# A minibinder against an Acinetobacter glycosyltransferase-like protein

An arginine stands out among the aromatic and aliphatic side chains of this site, which spans several helices and a stretch of β-strand. The target is a glycosyltransferase 2-like domain-containing protein from Acinetobacter baumannii. All structures and binding outcomes here are computed, not measured.

Target sequence: MFSVLSSIYHKEQPEHFNTCMESIWDNQTLKPTEIVLIEDGPLTPELDQVIAQWQKKLGNVLRVTKLEKNVGTGKAKNIGLQECNYDIVSIVDTDDIYVPERFENRLNFYNKILKFLLLEDKFLNLLRILEIR

Starting minibinder: MTLREQLKEKGFSEEEIERVVSLLKQLREALKNGGSTAGWTLDEYELLDDVLVSKPFQQFMKEKYGIPLNIPPDSHPMIIKIKQ

Predicted complex (target, then binder):
Amino acid sequence: MFSVLSSIYHKEQPEHFNTCMESIWDNQTLKPTEIVLIEDGPLTPELDQVIAQWQKKLGNVLRVTKLEKNVGTGKAKNIGLQECNYDIVSIVDTDDIYVPERFENRLNFYNKILKFLLLEDKFLNLLRILEIR
Amino acid sequence: MTLREQLKEKGFSEEEIERVVSLLKQLREALKNGGSTAGWTLDEYELLDDVLVSKPFQQFMKEKYGIPLNIPPDSHPMIIKIKQ
């Protein structure tokens, strides 16, 4: 189970947002458990309409938080990170298109990293190698 | 070349590499002892991911420990683990 986190502001093109959403939901081999979308200030009517269409399609999976004013993508995503319900969070930019295996590959990758971190002798060896100047 | 030197050639600063060492220690402590990484900033999560997916790091893990990470190149939005 994992969260997708993204933010959007008024200059985003509705067509790009729609294509991004298709790439992170319809086309994924492994679908997210939730999508947290932060509206970074008021949006255009066109974006509002496209977001509403996705909320109808996804129901409770798509969770939208509206900020009163634009605070910038970094702050908006930090706010959204606190609203994610799961430990694993994928950061998504609404102007990108994601390959179908994106989430499955990323979860497999991090599962290997987390498993390695518990191999004490190998982990300590990695730290020593990184600390050698 | 050492892993540290290869990471510097990739553009990671000494400070960034030292920060990643600290973040890895904290992540391991969170996994082992039930702690949390919820206090990290997005920049810290992104820095850790950038190093872990880098070509030098993946090659090192495969060659040194026999662990092929096999993350595809190009796409870089991260999966960030928040413990709590």

That arginine is target R106, initially paired with binder D49. Mutations are always in the binder, and each design is compared with the template, the best design up to that point.

## The target's C-terminal end

The first design is L3M+I17G+I82A. Binder L3 rests against target L130, while I17 grazes L130 and I82 grazes target D87. Binding is predicted to be greatly diminished. M3 adds target I129, but binder R4 and E18 both lose target R133. Glycine may destabilize helix 2, though the mutations cannot be separated.

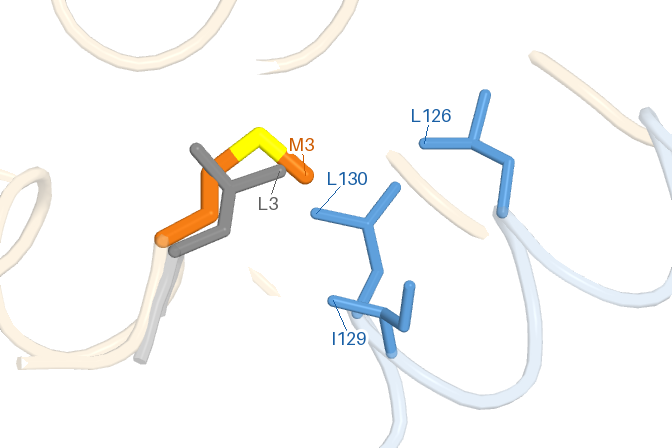
L3M near target L126, I129 and L130, with the old side chain gray, the new one orange and target residues blue. Each close-up shows one of several predicted models, with close polar atoms joined by dashes; the description keeps to bonds found in a majority of the models.

In R4G+L42E+P72K, binder R4 starts against target R133, hydrogen-bonded to the L130 backbone; L42 lies against target K77 and N78, and P72 is free. The binder may well bind less avidly, the model suggests. G4 makes only a backbone bond to target I129, and E42 hardly reaches the surface. Losing both side-chain contacts is a plausible cause.

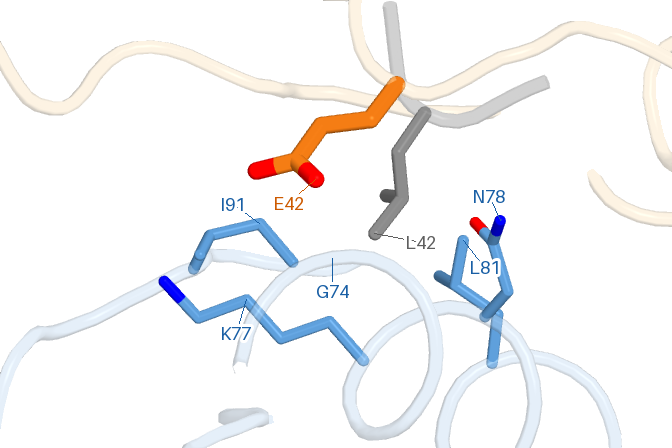
L42E near target G74, K77, N78 and L81.

## The strand and the helical face

E29D+E46M+F60H+I79V alters two binder positions without steady contacts, along with F60, against target L126 and I129, and I79, against target V89. The computed call is favorable, and this becomes the template. H60 keeps I129, V79 makes a backbone hydrogen bond with V89, and binder I80 gains target I88. Better strand pairing may contribute, but no single mutation can be credited.

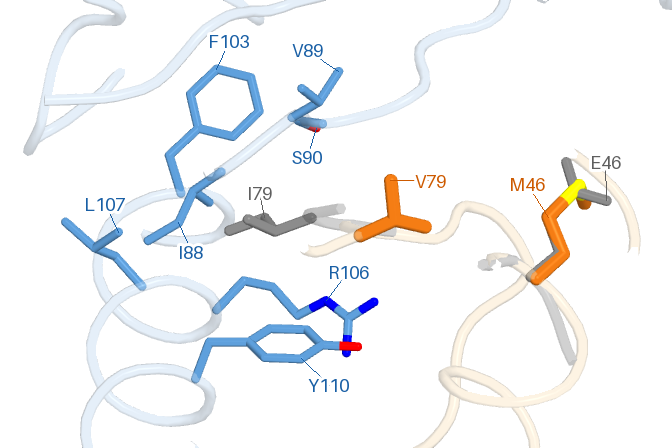
I79V and E46M with target I88, V89, S90, R106 and Y110.

Next is R28E+H60M+K81H. Binder R28 contacts target L117 and F123 and forms a salt bridge with E120; H60 touches target I129, and K81 meets target L81 and the D87 backbone. Predicted binding is much weaker. H81 keeps those partners and M60 shifts to target L126, but E28 retains only F123, and binder K32 also loses E120. Placing an acid beside that glutamate is the likeliest problem.

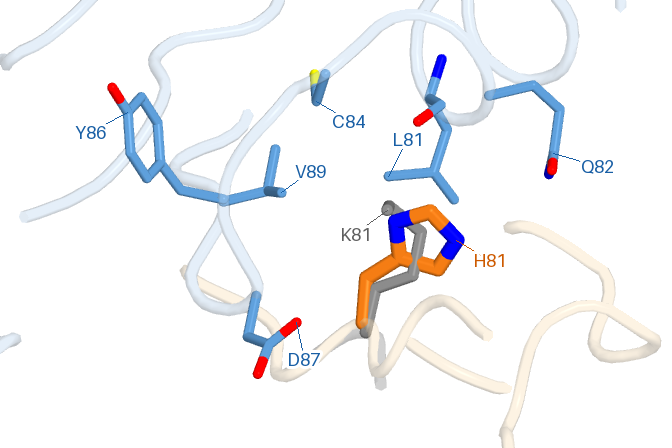
K81H near target L81, Q82, D87 and V89.

L42D+L52H+F57S replaces binder L42, backbone-bonded to target N78; L52, against target F109, Y110 and I113; and F57, against target L126. The binder is expected to bind far less avidly. No reliable complex emerges, so new contacts cannot be read. Polar replacements probably deprive the hydrophobic face of cover and may weaken the binder's fold.

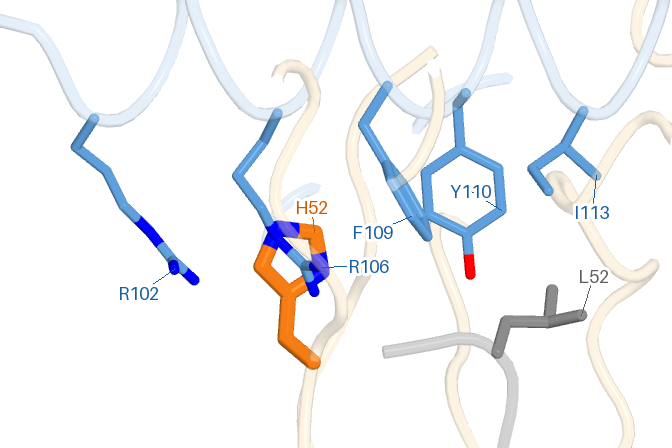
L52H, overlaid on the template's pose, near target F109, Y110 and I113.

R28Y+L52K+I71R changes the binder arginine paired with target E120, the leucine over target F109, Y110 and I113, and I71, against target N105, R106 and F109. The computed call is strongly unfavorable, again without a trustworthy pose. K52 would bring charge into a hydrophobic patch, R71 would crowd R106 with like charge, and Y28 cannot form a salt bridge.

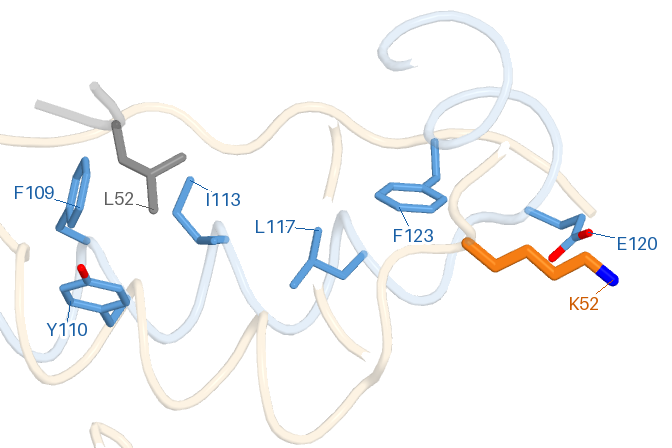
L52K, overlaid on the template's pose, near target F109, Y110 and I113.

Here L24E+Y65D+M78R+K81R is examined. Binder L24 touches target F123, and Y65 lies across target F116, K122, N125 and L126, hydrogen-bonding to the last two. M78 nestles among target F2, I88, S90, R106 and Y110, and K81 meets target L81 and D87. Predicted binding falls steeply, and the binder's placement is uncertain. Three new charges at largely nonpolar contacts are probably too costly to bury.

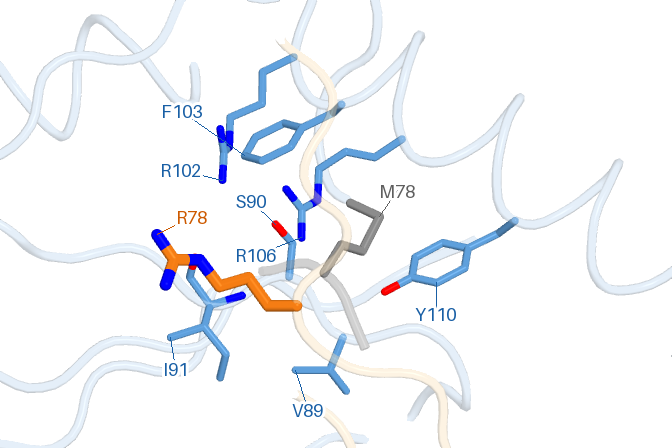
M78R near target S90, R102, R106 and Y110.

In L24Y+Y45F+V53D+K81H, the outgoing binder residues touch target F123, L81, F109, and L81 with D87, respectively. The binder is predicted to bind much less avidly. F45 and H81 keep their partners, Y24 moves to target L130, and D53 trades F109 for a salt bridge with R106. That bridge apparently cannot offset the lost contacts with two aromatic rings.

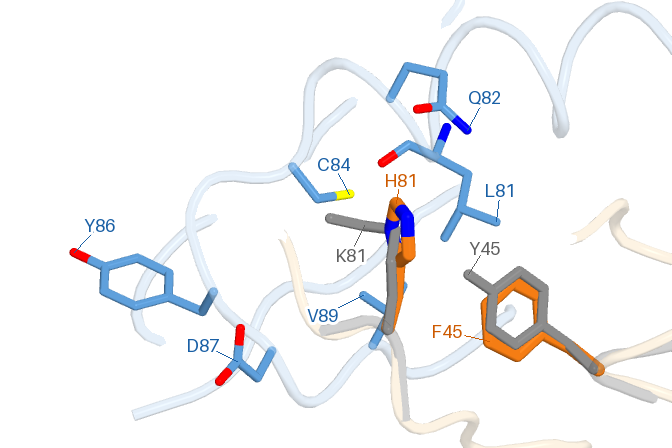
K81H and Y45F near target L81, Q82, D87 and V89.

## Around target F123 and L126

L7F+V21L+K25D involves binder L7, just brushing target L130; V21, against target L130 and E131; and K25, which lies along target L127 and pairs with E131. The modelled verdict is unfavorable. F7 and L21 both contact L130, but D25 loses both of the lysine's partners. A short acid presumably suits neither the leucine nor the glutamate.

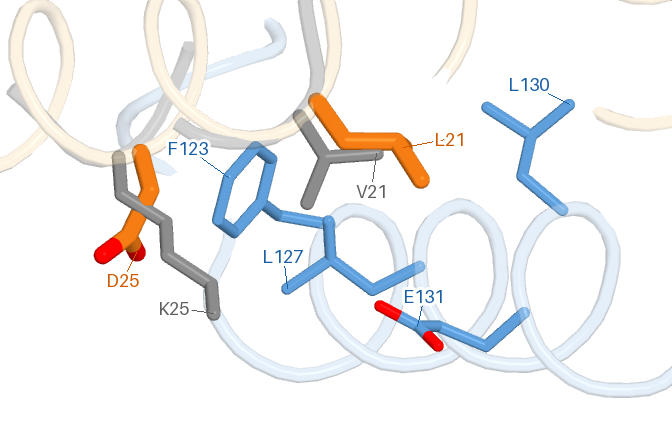
V21L and K25D near target F123, L127, L130 and E131.

With L24V+F57M+K83D, the changes fall on binder L24, against target F123; F57, against target L126; and K83, loosely near target C84 and D87. Predicted binding is greatly diminished. V24 and M57 keep their partners, although binder L52 loses target Y110 and I113. The local contacts do not explain so large a drop.

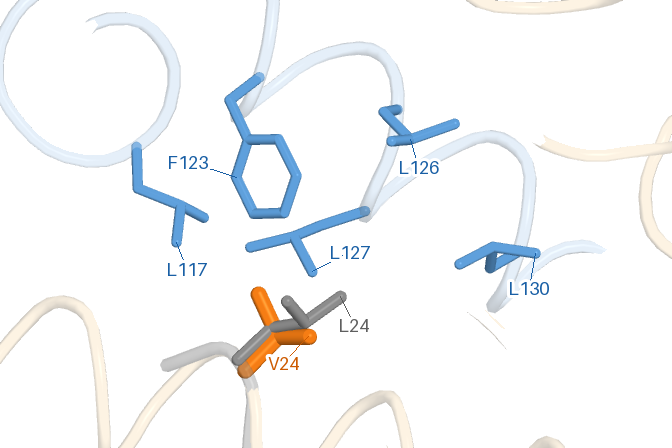
L24V near target L117, F123, L126 and L127.

## The binder's loops and the R106 region

L42P+Y65A+H76F+K83R alters the binder leucine at target N78, the tyrosine spanning target F116 to L126, and the peripheral K83. It also replaces H76, which touches target D96 and Y98 and hydrogen-bonds to D96 and R102. The binder is expected to bind far less avidly. R83 gains a salt bridge with target D87, but A65 gives up N125 and L126, and F76 loses the D96 hydrogen bond. Those losses, perhaps with proline straining helix 3, seem to dominate.

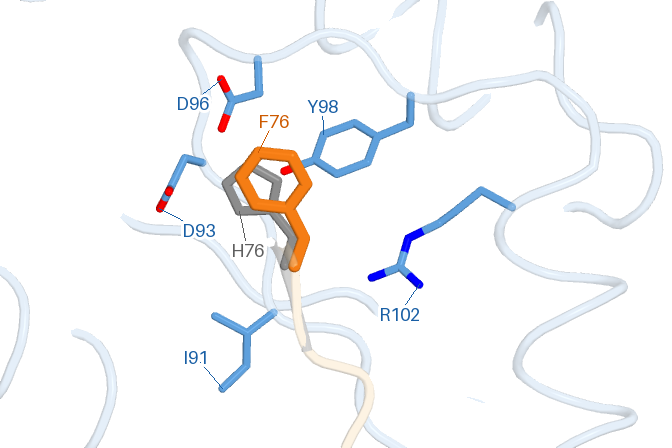
H76F near target D96, Y98 and R102.

Y45R+V53I+I71V changes binder Y45, against target L81; V53, against target F109; and I71, against target N105, R106 and F109. The computed call is favorable, giving a new template. R45 and I53 keep their partners, V71 releases N105, and binder V79 gains target I91. The two aliphatic swaps may fit F109 more snugly, though the contacts show no clear cause.

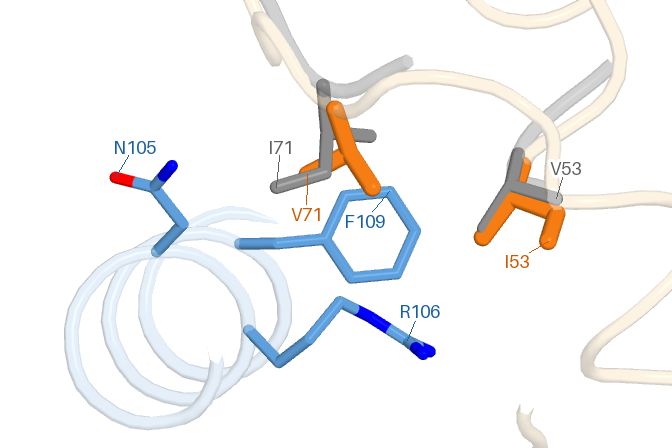
I71V and V53I near target N105, R106 and F109.

Now R28Q+I67V+V79I is examined. Binder R28 holds target L117, F123 and E120; I67 touches target K112 and F116; V79 pairs with target V89 and touches I91. Predicted binding is diminished. I79 keeps the backbone bond and adds side-chain contacts, but V67 loses K112, and Q28 retains only hydrogen bonds to the target backbone. As with the other replacements at 28, the missing arginine is a reasonable suspect.

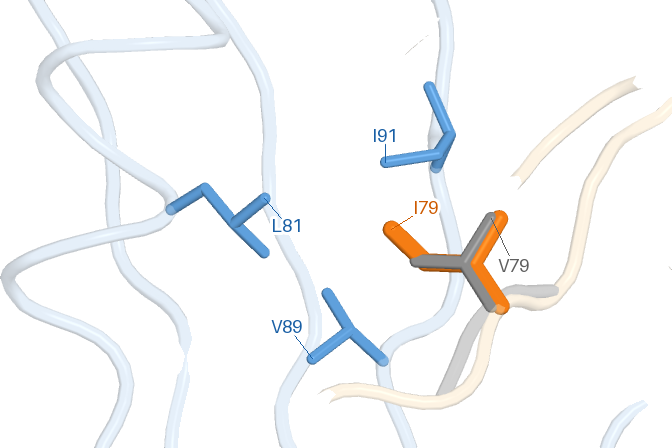
V79I near target L81, V89 and I91.

L3M+V21A+L42F+Y65A replaces binder L3, against target I129 and L130; V21, against target L130 and E131; L42, now only skimming the surface near target N78; and the broadly engaged Y65. The binder may well bind less avidly, by prediction. M3 adds target L126 and F42 reaches target K77, N78 and I91, but A21 loses E131 and A65 keeps only F116 and K122. The added contacts seem unable to replace the tyrosine's ring and hydroxyl.

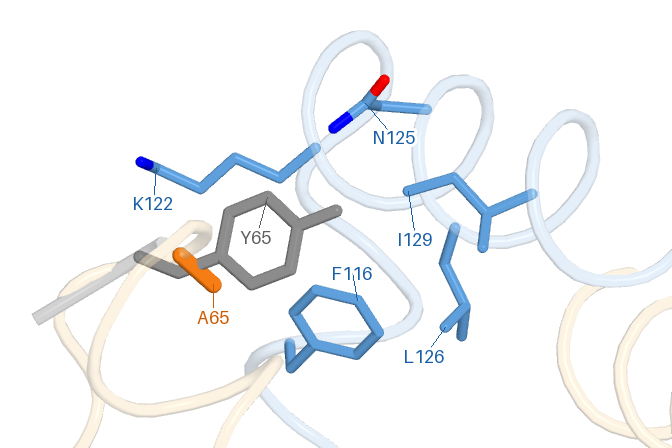
Y65A near target F116, K122, N125 and L126.

## The edges of the site and the F109 patch

In L31V+P72E+Q84E, binder L31 starts against target L114 and L117, while P72 and Q84 have no steady partners. The modelled verdict is favorable, and these mutations enter the template. V31 shifts to target L118, E84 grazes target Q82, and binder H76 regains a backbone bond to target R102. E72 makes no lasting contact, so any benefit from it would be indirect, perhaps attraction to the target's arginines.

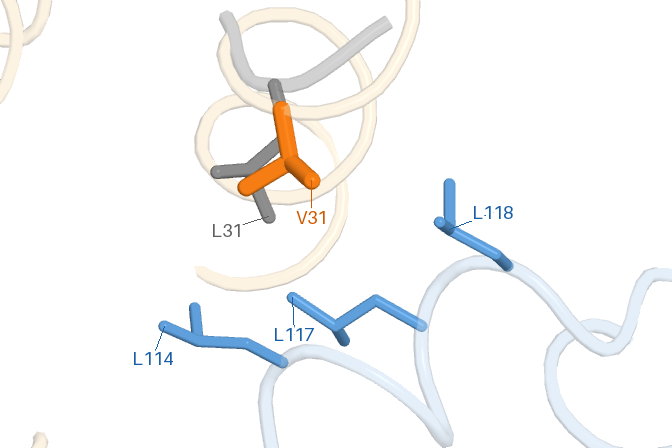
L31V near target L114, L117 and L118.

R4Q+L27S+L52P changes binder R4, at target L130 and R133; L27, against target L117; and L52, against target F109 and Y110. Predicted binding is greatly diminished, and no dependable pose results. Serine removes a hydrophobic contact and proline probably disrupts helix 3. Histidine and lysine at 52 accompanied the same result, suggesting that the leucine itself matters.

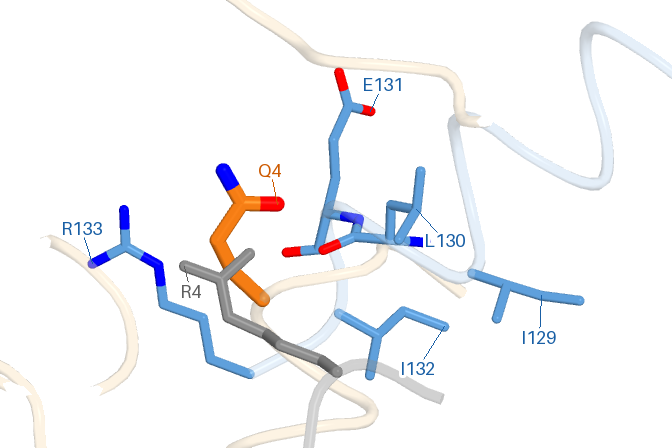
R4Q, overlaid on the template's pose, near target L130, I132 and R133.

R4Q+L24V+H76A alters that same binder arginine, L24 against target F123, and H76, which hydrogen-bonds to target D96 and touches Y98 and R102. The binder is expected to bind less avidly. Q4 keeps the L130 backbone bond and V24 keeps F123, but binder E18 loses target R133. A76 retains only its backbone bonds to target R102 and R106. Like phenylalanine, alanine cannot offer D96 a side-chain hydrogen bond, which may contribute.

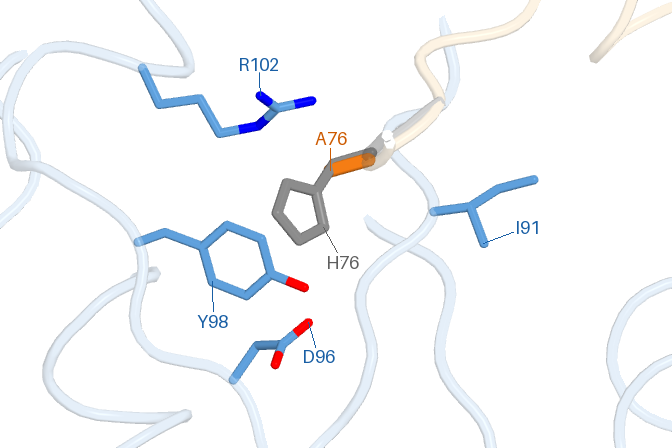
H76A near target D96, Y98 and R102.

I53S+D74E+P77I changes binder I53, against target F109; D74, salt-bridged to target R102 and R106; and P77, which touches target I91 and pairs with its backbone. The computed call is unfavorable. S53 and I77 make only glancing contacts, E74 keeps just R102, and binder L52 loses target F109 and Y110. This region appears to need both hydrophobic cover and precise loop geometry.

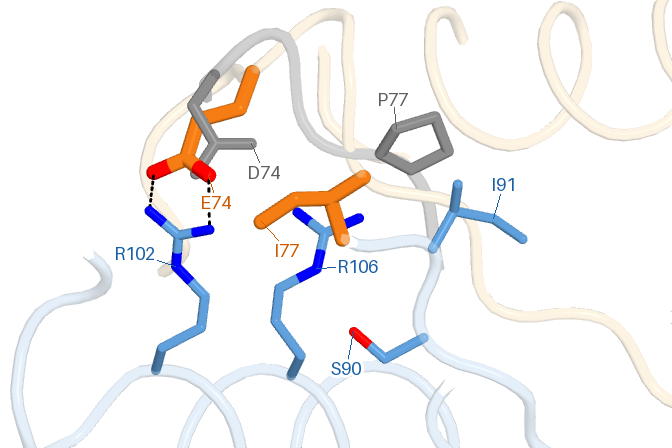
P77I and D74E near target S90, I91, R102 and R106.

## The whole interface

The best design overall carries E29D+L31V+Y45R+E46M+V53I+F60H+I71V+P72E+I79V+Q84E. It is predicted to bind far better than the start, with a confidently modelled interface.

Final minibinder: MTLREQLKEKGFSEEEIERVVSLLKQLRDAVKNGGSTAGWTLDERMLLDDVLISKPFQQHMKEKYGIPLNVEPDSHPMVIKIKE

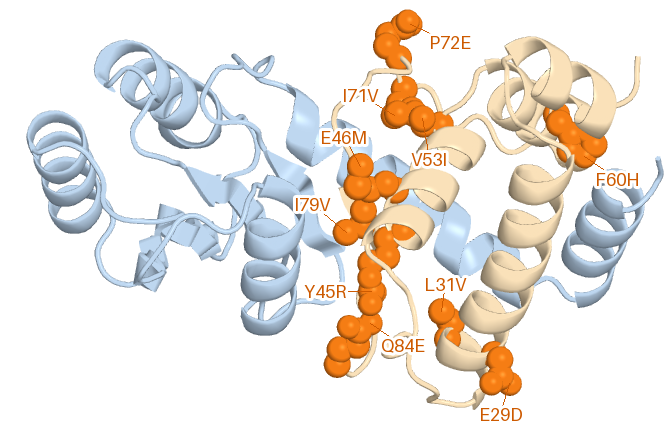
The final complex, with the target pale blue, the binder pale orange and side chains that differ from the start as orange spheres.

Because the mutations came in groups, individual preferences remain inferences. The predictions favor aliphatic side chains at binder 52, 53 and 71 around target F109, leucines at 24 and 27 against target F123 and L117, and phenylalanine at 57 against target L126. They favor tyrosine at 65, which supplies both a broad surface and hydrogen bonds. Along the strand, the favored arrangement has binder P77, V79 and K81 pairing with the backbone of target I91, V89 and D87, and M78 tucked against target Y110.

Around these contacts, the predictions favor complementary polar groups: binder D49 and D74 at target R106 and R102, H76 at target D96, R28 and K32 at target E120, K25 at target E131, and R4 with E18 at the target's C-terminal end. They disfavor charged or small polar residues on the hydrophobic face, acids facing target E120 or E131, glycine or proline introduced into the binder's helices, and peripheral contacts gained at the expense of central ones.